Engineer: The target is a DUF3168 domain-containing protein from Sphingomonas: MSFETALQEAVLVALREVPGTNGVFLERPARASVPYLVLAEMLSADWGAKGIAGREVRLSVRVHDAGESWTRTAALQGEVARALEALPRTIGGWSVGTVMLVRARTARGAGGQWVGTVEFRIRAMEA

The starting nanobody, numbered sequentially along its chain, is: QVQLVESGGGVVQTGDSLMLSCTVSGHISSSNAIGWFRQTPRKQREFVAAIILSSGRTIYGNSVKGRFTVSRDNAKNMVYLRMNSLKPEDTAVYFCAVADLKRGLGKHAEYWDYWGQGTQVTVSS

Predicted structure:
Amino acid sequence: MSFETALQEAVLVALREVPGTNGVFLERPARASVPYLVLAEMLSADWGAKGIAGREVRLSVRVHDAGESWTRTAALQGEVARALEALPRTIGGWSVGTVMLVRARTARGAGGQWVGTVEFRIRAMEA
Amino acid sequence: QVQLVESGGGVVQTGDSLMLSCTVSGHISSSNAIGWFRQTPRKQREFVAAIILSSGRTIYGNSVKGRFTVSRDNAKNMVYLRMNSLKPEDTAVYFCAVADLKRGLGKHAEYWDYWGQGTQVTVSS
């Protein structure tokens, strides 16, 4: 199993544990009630030191919400960040050394919706 | 096409243990999760536990965490739910279900694709 596949599974499990959501999906579902999460992108590249295989993954998670205020959306973005920061340090035989919040954004979406984005950089080395 | 058959239900007393089995046949891949839900007459199906087939990672509902364990026997294409410290509140029909991780992990029953017929568990006071 590749690091990217093992990481995706670990992230899905961690995000599903975020309370107050209807689940986590890999694309916007046709029939999910807000709030819900989407693991929107995982971009992978080689990274590391000489003689050691390493991977860097940039991932983004979207919080899909609605309502008068962005407050619940922002709170869920915080819960997402905490869940990702708590990921295991060993995933699929890879040692995870870096888990870094890159940015968080909250924006109005179509139809009175809120979309909160949380972007992370994850670096790991083959153990 | 996936077919699921639950077994192992029955009547037990508070504090007892019970193990349910789910026999899985048909097209199952490493991208699937096998889960357990339960239902009482006046409630919708409640998520109980799940296991991811590729990694063996497990997920538990809050009401059963620490008491229930989901596991898999690769040789027999079976998934088990071991239920310890059973309470009257655990009385329900228990269903085995399949989800495709390529779609994600929804919390509600409607996001799970294939279902067994269910097995009754009754916990007496």
């Amino acid at each position: 199993m590749s690091f990217e596949t093992a990481l995706q599974e670990a992230v899905l499990v961690a995000l599903r544990e975020v309370p107050g959501t209807n689940g986590v999906f890999l694309e916007r579902p046709a029939r999910a009630s807000v709030p819900y999460l989407v693991l929107a992108e995982m971009l992978s590249a080689d990274w590391g030191a000489k003689g050691i295989a390493g991977r860097e993954v940039r991932l983004s998670v979207r919080v899909h919400d609605a309502g008068e205020s962005w407050t619940r959306t922002a709170a869920l973005q915080g819960e997402v960040a905490r869940a990702l920061e708590a990921l295991p340090r060993t995933i699929g035989g890879w040692s995870v050394g870096t888990v870094m919040l890159v940015r968080a954004r909250t924006a109005r979406g179509a139809g009175g919706q809120w979309v909160g984005t949380v972007e992370f950089r994850i670096r790991a080395m083959e153990a | 096409q996936v077919q699921l058959v639950e077994s192992g239900g029955g009547v037990v007393q508070t504090g007892d243990s019970l193990m349910l089995s789910c026999t899985v046949s048909g097209h199952i891949s490493s991208s699937n999760a096998i889960g357990w839900f339960r239902q009482t007459p006046r409630k919708q199906r409640e998520f109980v536990a799940a296991i991811i087939l590729s990694s063996g990672r497990t997920i538990y509902g809050n009401s059963v965490k620490g008491r229930f364990t989901v596991s898999r026997d690769n040789a027999k294409n079976m998934v088990y739910l071991r239920m310890n410290s059973l309470k009257p509140e655990d009385t329900a029909v228990y269903f085995c279900a399949v989800a495709d991780l390529k779609r994600g992990l929804g919390k509600h029953a409607e996001y799970w694709d294939y279902w067994g017929q269910g097995t009754q568990v009754t916990v007496s006071s």

Analyst: All structures and binding effects here are computed predictions, not experimental measurements.

Engineer: What happens with R57→Q in the binder's CDR2 and Y111→I in its CDR3?

Analyst: The pair is expected to reduce affinity. Binder position 57 shifts its contact from target A10 to V13. I111 still rests against target F25 and trades A32 for R31, but its side chain cannot make tyrosine's hydrogen bond to the R31 backbone. Elsewhere, binder E110 gains a backbone hydrogen bond to R31, while binder L105 loses target L12. Neither change can be blamed alone.

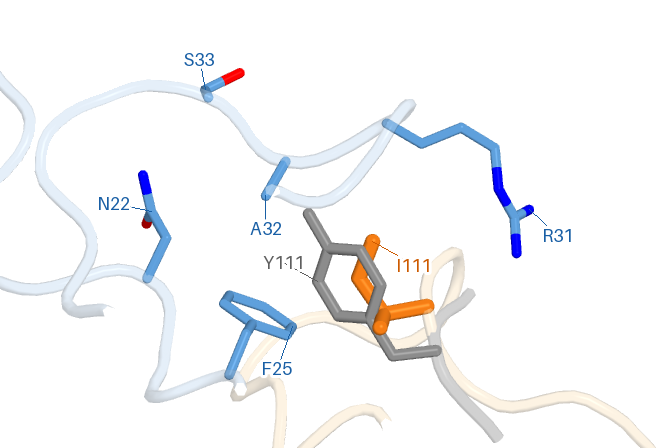
Y111→I beside target F25, R31 and A32, with the old side chain gray, the new one orange and target residues blue. Only one of the repeated predictions is pictured each time, with dashes for its possible hydrogen bonds; some don't hold up in repeat predictions, and the text doesn't count them.

Engineer: What about K107→S in CDR3?

Analyst: That is expected to reduce affinity greatly. The lysine lies along target R16, T21, N22 and G23, hydrogen bonding to the backbone of R16, V18 and T21. Serine is probably too short to span that loop, and the variant has no reliable predicted placement.

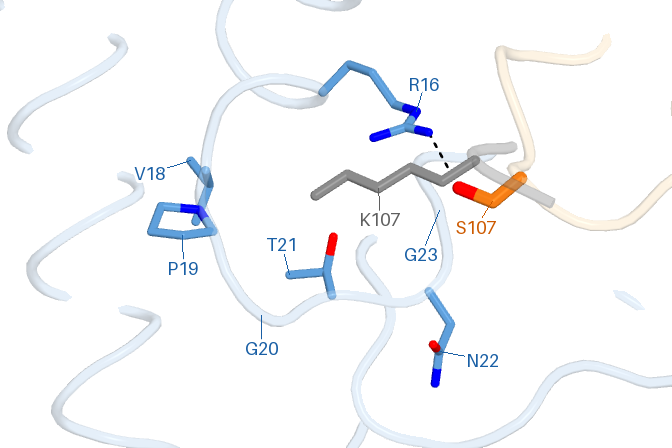
K107→S near target R16, V18, T21 and N22.

Engineer: And I52→L in CDR2?

Analyst: Predicted affinity is about the same, so I52 stays. Isoleucine touches E9 and V13 on the target helix, while leucine keeps only E9. A similarly sized hydrophobic side chain seems an adequate substitute.

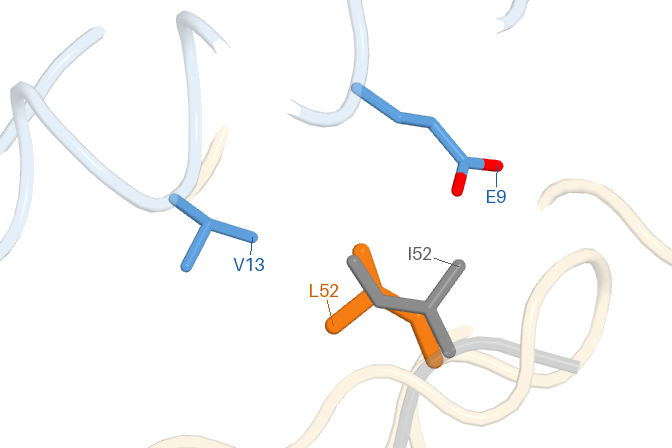
I52→L beside target E9 and V13.

Engineer: How does L105→F in CDR3 fare?

Analyst: A large reduction in affinity is expected. Leucine nestles against target L12, V13 and R16, with its backbone paired to V24. The variant finds no convincing binding position, perhaps because a rigid aromatic ring is too bulky here.

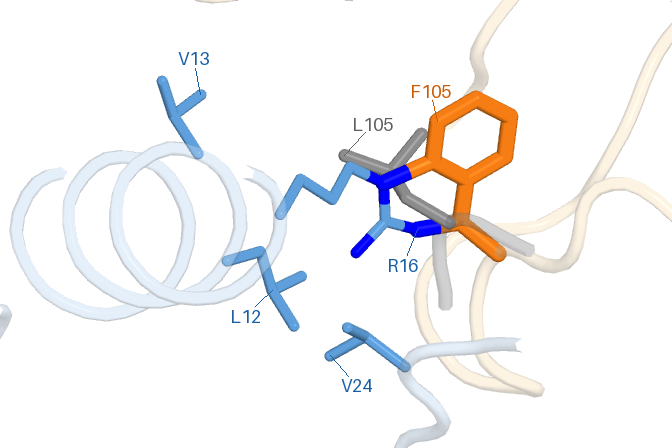
L105→F among target L12, V13, R16 and V24.

Engineer: Suppose CDR3 takes both K107→H and Y111→F?

Analyst: Together they are expected to reduce affinity sharply, leaving the new contacts uncertain. Histidine lacks lysine's reach toward the target backbone at R16, V18 and T21, and phenylalanine lacks the hydroxyl that bonds to target R31. Either loss could contribute.

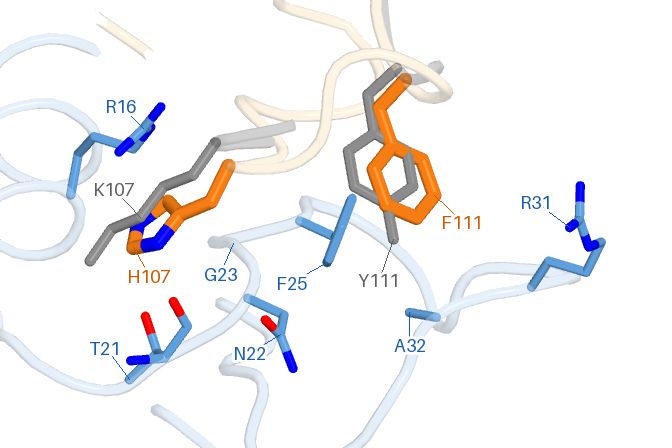
K107→H and Y111→F with target R16, T21, N22, F25 and R31.

Engineer: What does I52→N do?

Analyst: It is expected to reduce affinity substantially, and no dependable complex emerges. Asparagine is close to isoleucine in size but polar, which suggests the spot beside target E9 and V13 needs a nonpolar surface.

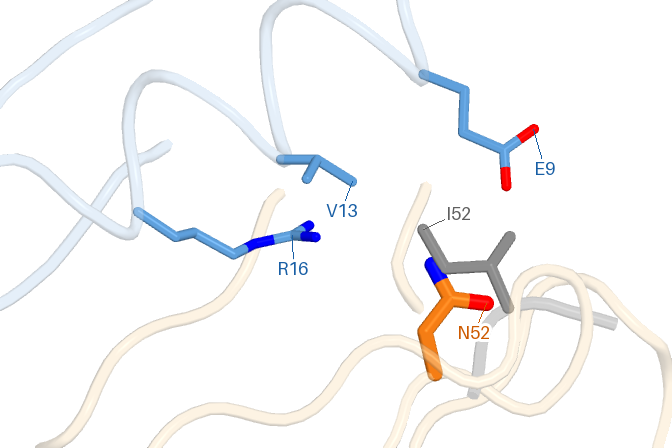
I52→N near target E9, V13 and R16.

Engineer: How about G104→Q with Y111→K, both in CDR3?

Analyst: Expected affinity is greatly reduced. G104 only grazes target V24, F25 and L26, whereas Y111 lies against F25 and A32. Glutamine might crowd the loop, or lysine might suit that surface poorly, but the variant's placement is too uncertain to tell.

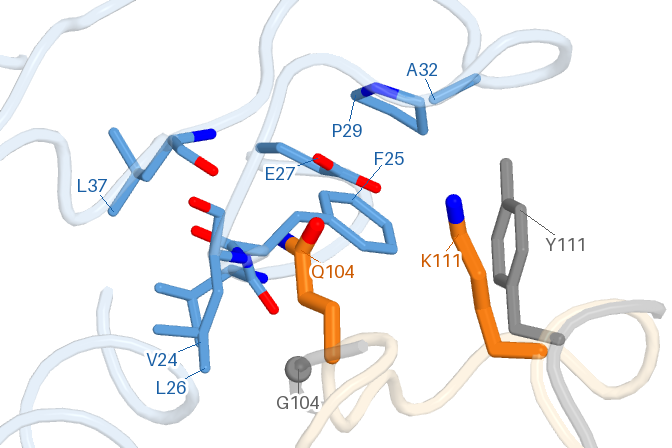
G104→Q and Y111→K laid onto the earlier design's pose, near target V24, F25, L26 and A32.

Engineer: And S54→G in CDR2?

Analyst: Affinity is expected to be essentially unchanged, and S54 stays. Serine hydrogen bonds to target E9, while glycine makes no lasting contact. That bond appears dispensable, possibly because binder S55 also engages E9.

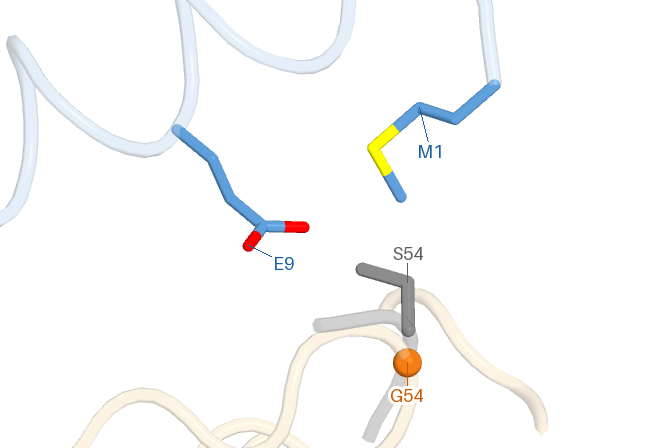
S54→G beside target M1 and E9.

Engineer: What does Y111→K do by itself?

Analyst: Alone, it is expected to reduce affinity steeply, with no trustworthy bound arrangement. Tyrosine covers target F25 and A32 and bonds to the R31 backbone. A positive charge may be unwelcome on a hydrophobic patch next to an arginine.

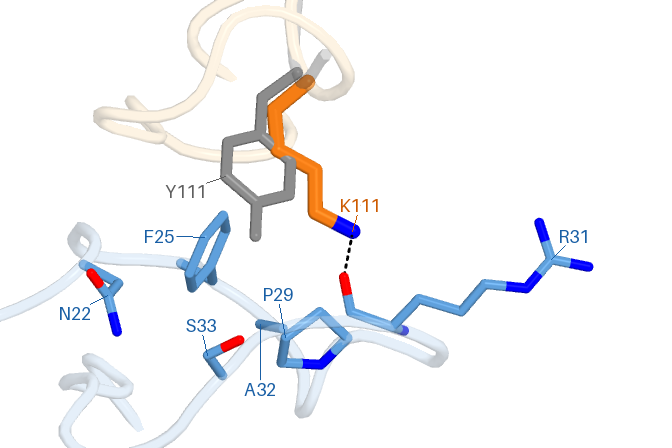
Y111→K near target F25, R31 and A32.

Engineer: How does I52→S compare with the running best?

Analyst: Predicted affinity is much reduced, and the binder cannot be placed reliably. Small, polar serine probably cannot replace isoleucine's packing against target E9 and V13, consistent with the asparagine variant.

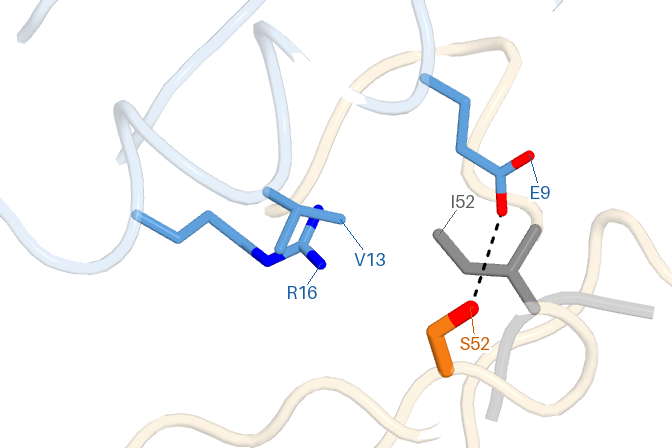
I52→S with target E9, V13 and R16.

Engineer: What about Y111→N?

Analyst: This is expected to enhance affinity, and it becomes the running best. Asparagine gives up target A32 but keeps both the F25 contact and the hydrogen bond to the R31 backbone. A neutral hydrogen-bonding side chain seems to suit the site, though the contacts don't explain its advantage over tyrosine.

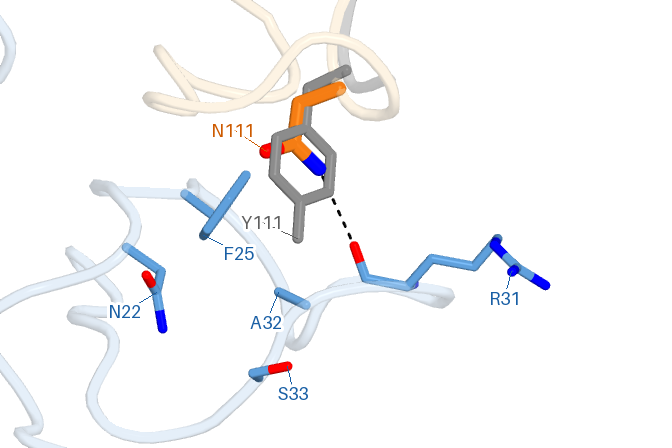
Y111→N beside target F25, R31 and A32.

Engineer: With N111 in place, what do R57→N in CDR2 and R103→F in CDR3 do?

Analyst: They are expected to reduce affinity, so neither is kept. In the running best, binder R57 forms a salt bridge with target E9 and touches A10 and V13, while N57 merely brushes V13. F103 loses the backbone pairing that R103 has with target L26, and binder I52 loses its E9 contact. Both loops give something up, so the cause is unresolved.

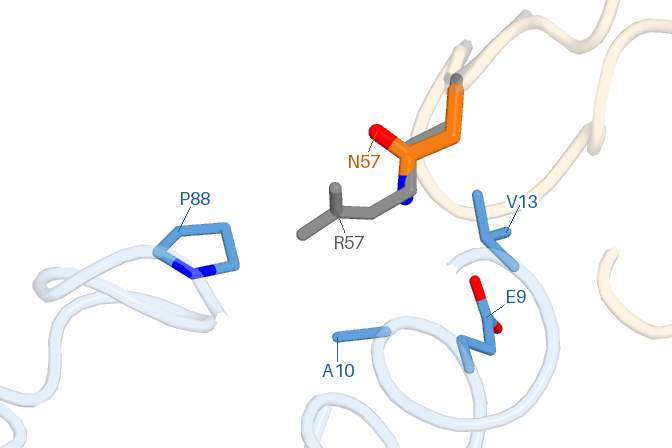
R57→N near target E9, A10 and V13.

Engineer: And S54→N in CDR2 with K102→Q in CDR3?

Analyst: Enhanced affinity is expected, and both join the running best. N54 retains serine's hydrogen bond to target E9 and adds packing against it. Binder position 102 only skims target L26 either way. The added packing is a plausible reason, but removing lysine's charge could also matter.

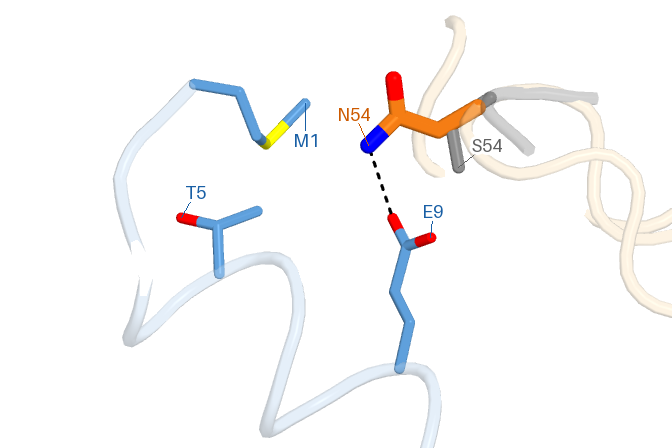
S54→N with target M1, T5 and E9.

Engineer: What follows from G106→Q in CDR3?

Analyst: It is expected to reduce affinity severely. Glycine's backbone hydrogen bonds to target R16, and the variant has no well-defined binding position. Between binder L105 and K107, the loop may need glycine's flexibility or lack room for a side chain.

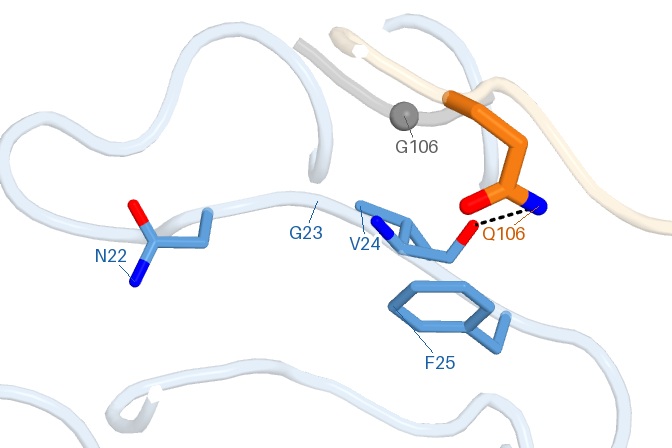
G106→Q near target N22, G23, V24 and F25.

Engineer: How about S30→F in CDR1 with G106→S?

Analyst: Expected affinity is again much reduced, with the new contacts unclear. Binder S30 scarcely reaches target E9, whereas G106 bonds to target R16. Even serine may be too much at 106, although F30 could share the blame.

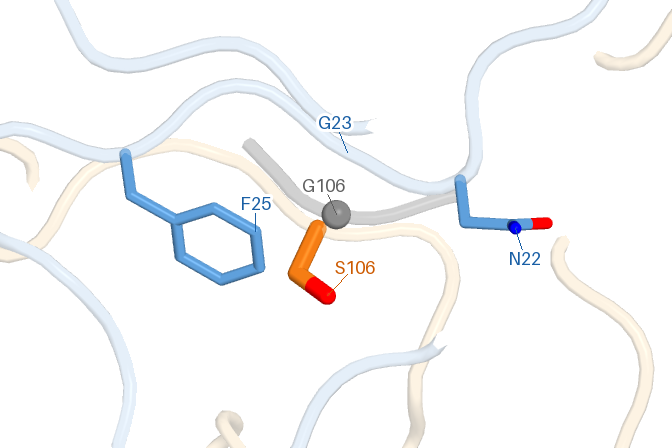
G106→S beside target N22, G23 and F25.

Engineer: What does R57→L do?

Analyst: Leucine is expected to enhance affinity and is carried forward. In the running best, arginine touches target A10 and V13. Leucine keeps both and adds packing against E9. Its branched hydrocarbon probably fits this helix face better.

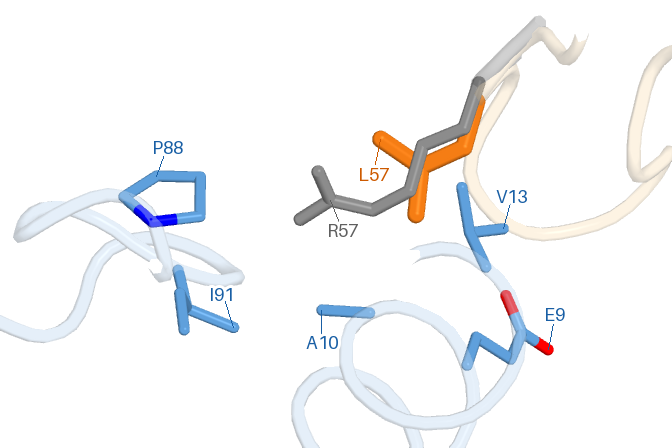
R57→L with target E9, A10 and V13.

Engineer: And I52→P?

Analyst: A large reduction in affinity is predicted. Proline loses isoleucine's contacts with target E9 and V13 and hardly reaches R16. Binder N54 and L57 also stop packing against E9, and binder S55 loses its backbone bond to it. Proline's constrained backbone may reshape CDR2.

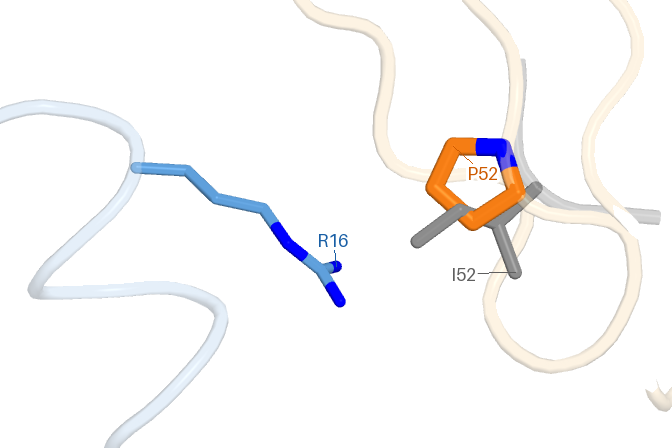
I52→P near target R16, with the old binder laid onto the new pose.

Engineer: What about H108→G in CDR3?

Analyst: Affinity is expected to hold about steady, so H108 stays. Histidine packs against and hydrogen bonds to target N22, which glycine only grazes. Binder I59 also loses target R16, and binder K107 loses a hydrogen bond to target T21. New contacts, from binder L105 to target V13 and from binder E110 to target R31, may compensate.

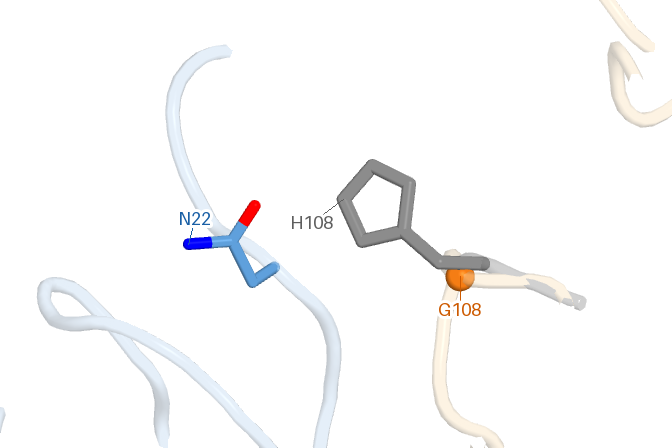
H108→G beside target N22.

Engineer: Which design is best overall?

Analyst: The one carrying S54→N, R57→L, K102→Q and Y111→N. Together these are expected to enhance affinity greatly over the start, and the interface is confidently predicted.

Its sequence is: QVQLVESGGGVVQTGDSLMLSCTVSGHISSSNAIGWFRQTPRKQREFVAAIILNSGLTIYGNSVKGRFTVSRDNAKNMVYLRMNSLKPEDTAVYFCAVADLQRGLGKHAENWDYWGQGTQVTVSS

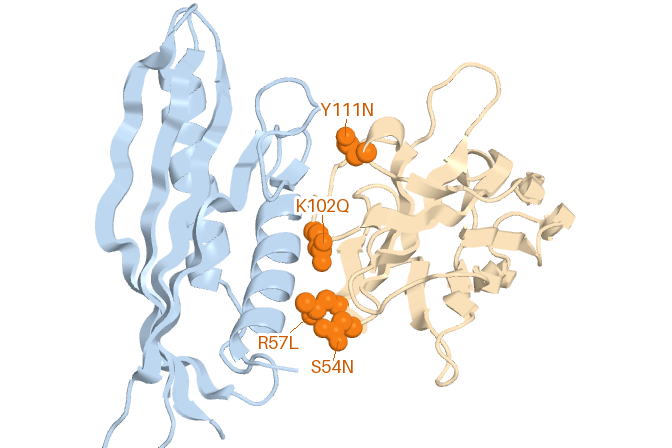
The final complex, with the target pale blue, the binder pale orange and side chains that differ from the start as orange spheres.

Engineer: So what does this target want from a binder?

Analyst: Along the target helix at E9, A10 and V13, the predictions favor aliphatic binder side chains: isoleucine or leucine at 52, and leucine at 57. Beside them, binder N54 and S55 hydrogen bond to E9, though the bond from 54 appears optional.

In CDR3 they favor keeping L105, G106 and K107: leucine against target L12 and R16, glycine in the middle, and lysine reaching the target backbone at R16, V18 and T21. At binder 111 they favor a neutral hydrogen-bonding residue, especially asparagine, meeting target F25 and R31. Binder 108 is more forgiving.

They disfavor small polar residues or proline at 52, phenylalanine at 105, replacing G106, shortening K107, and lysine at 111.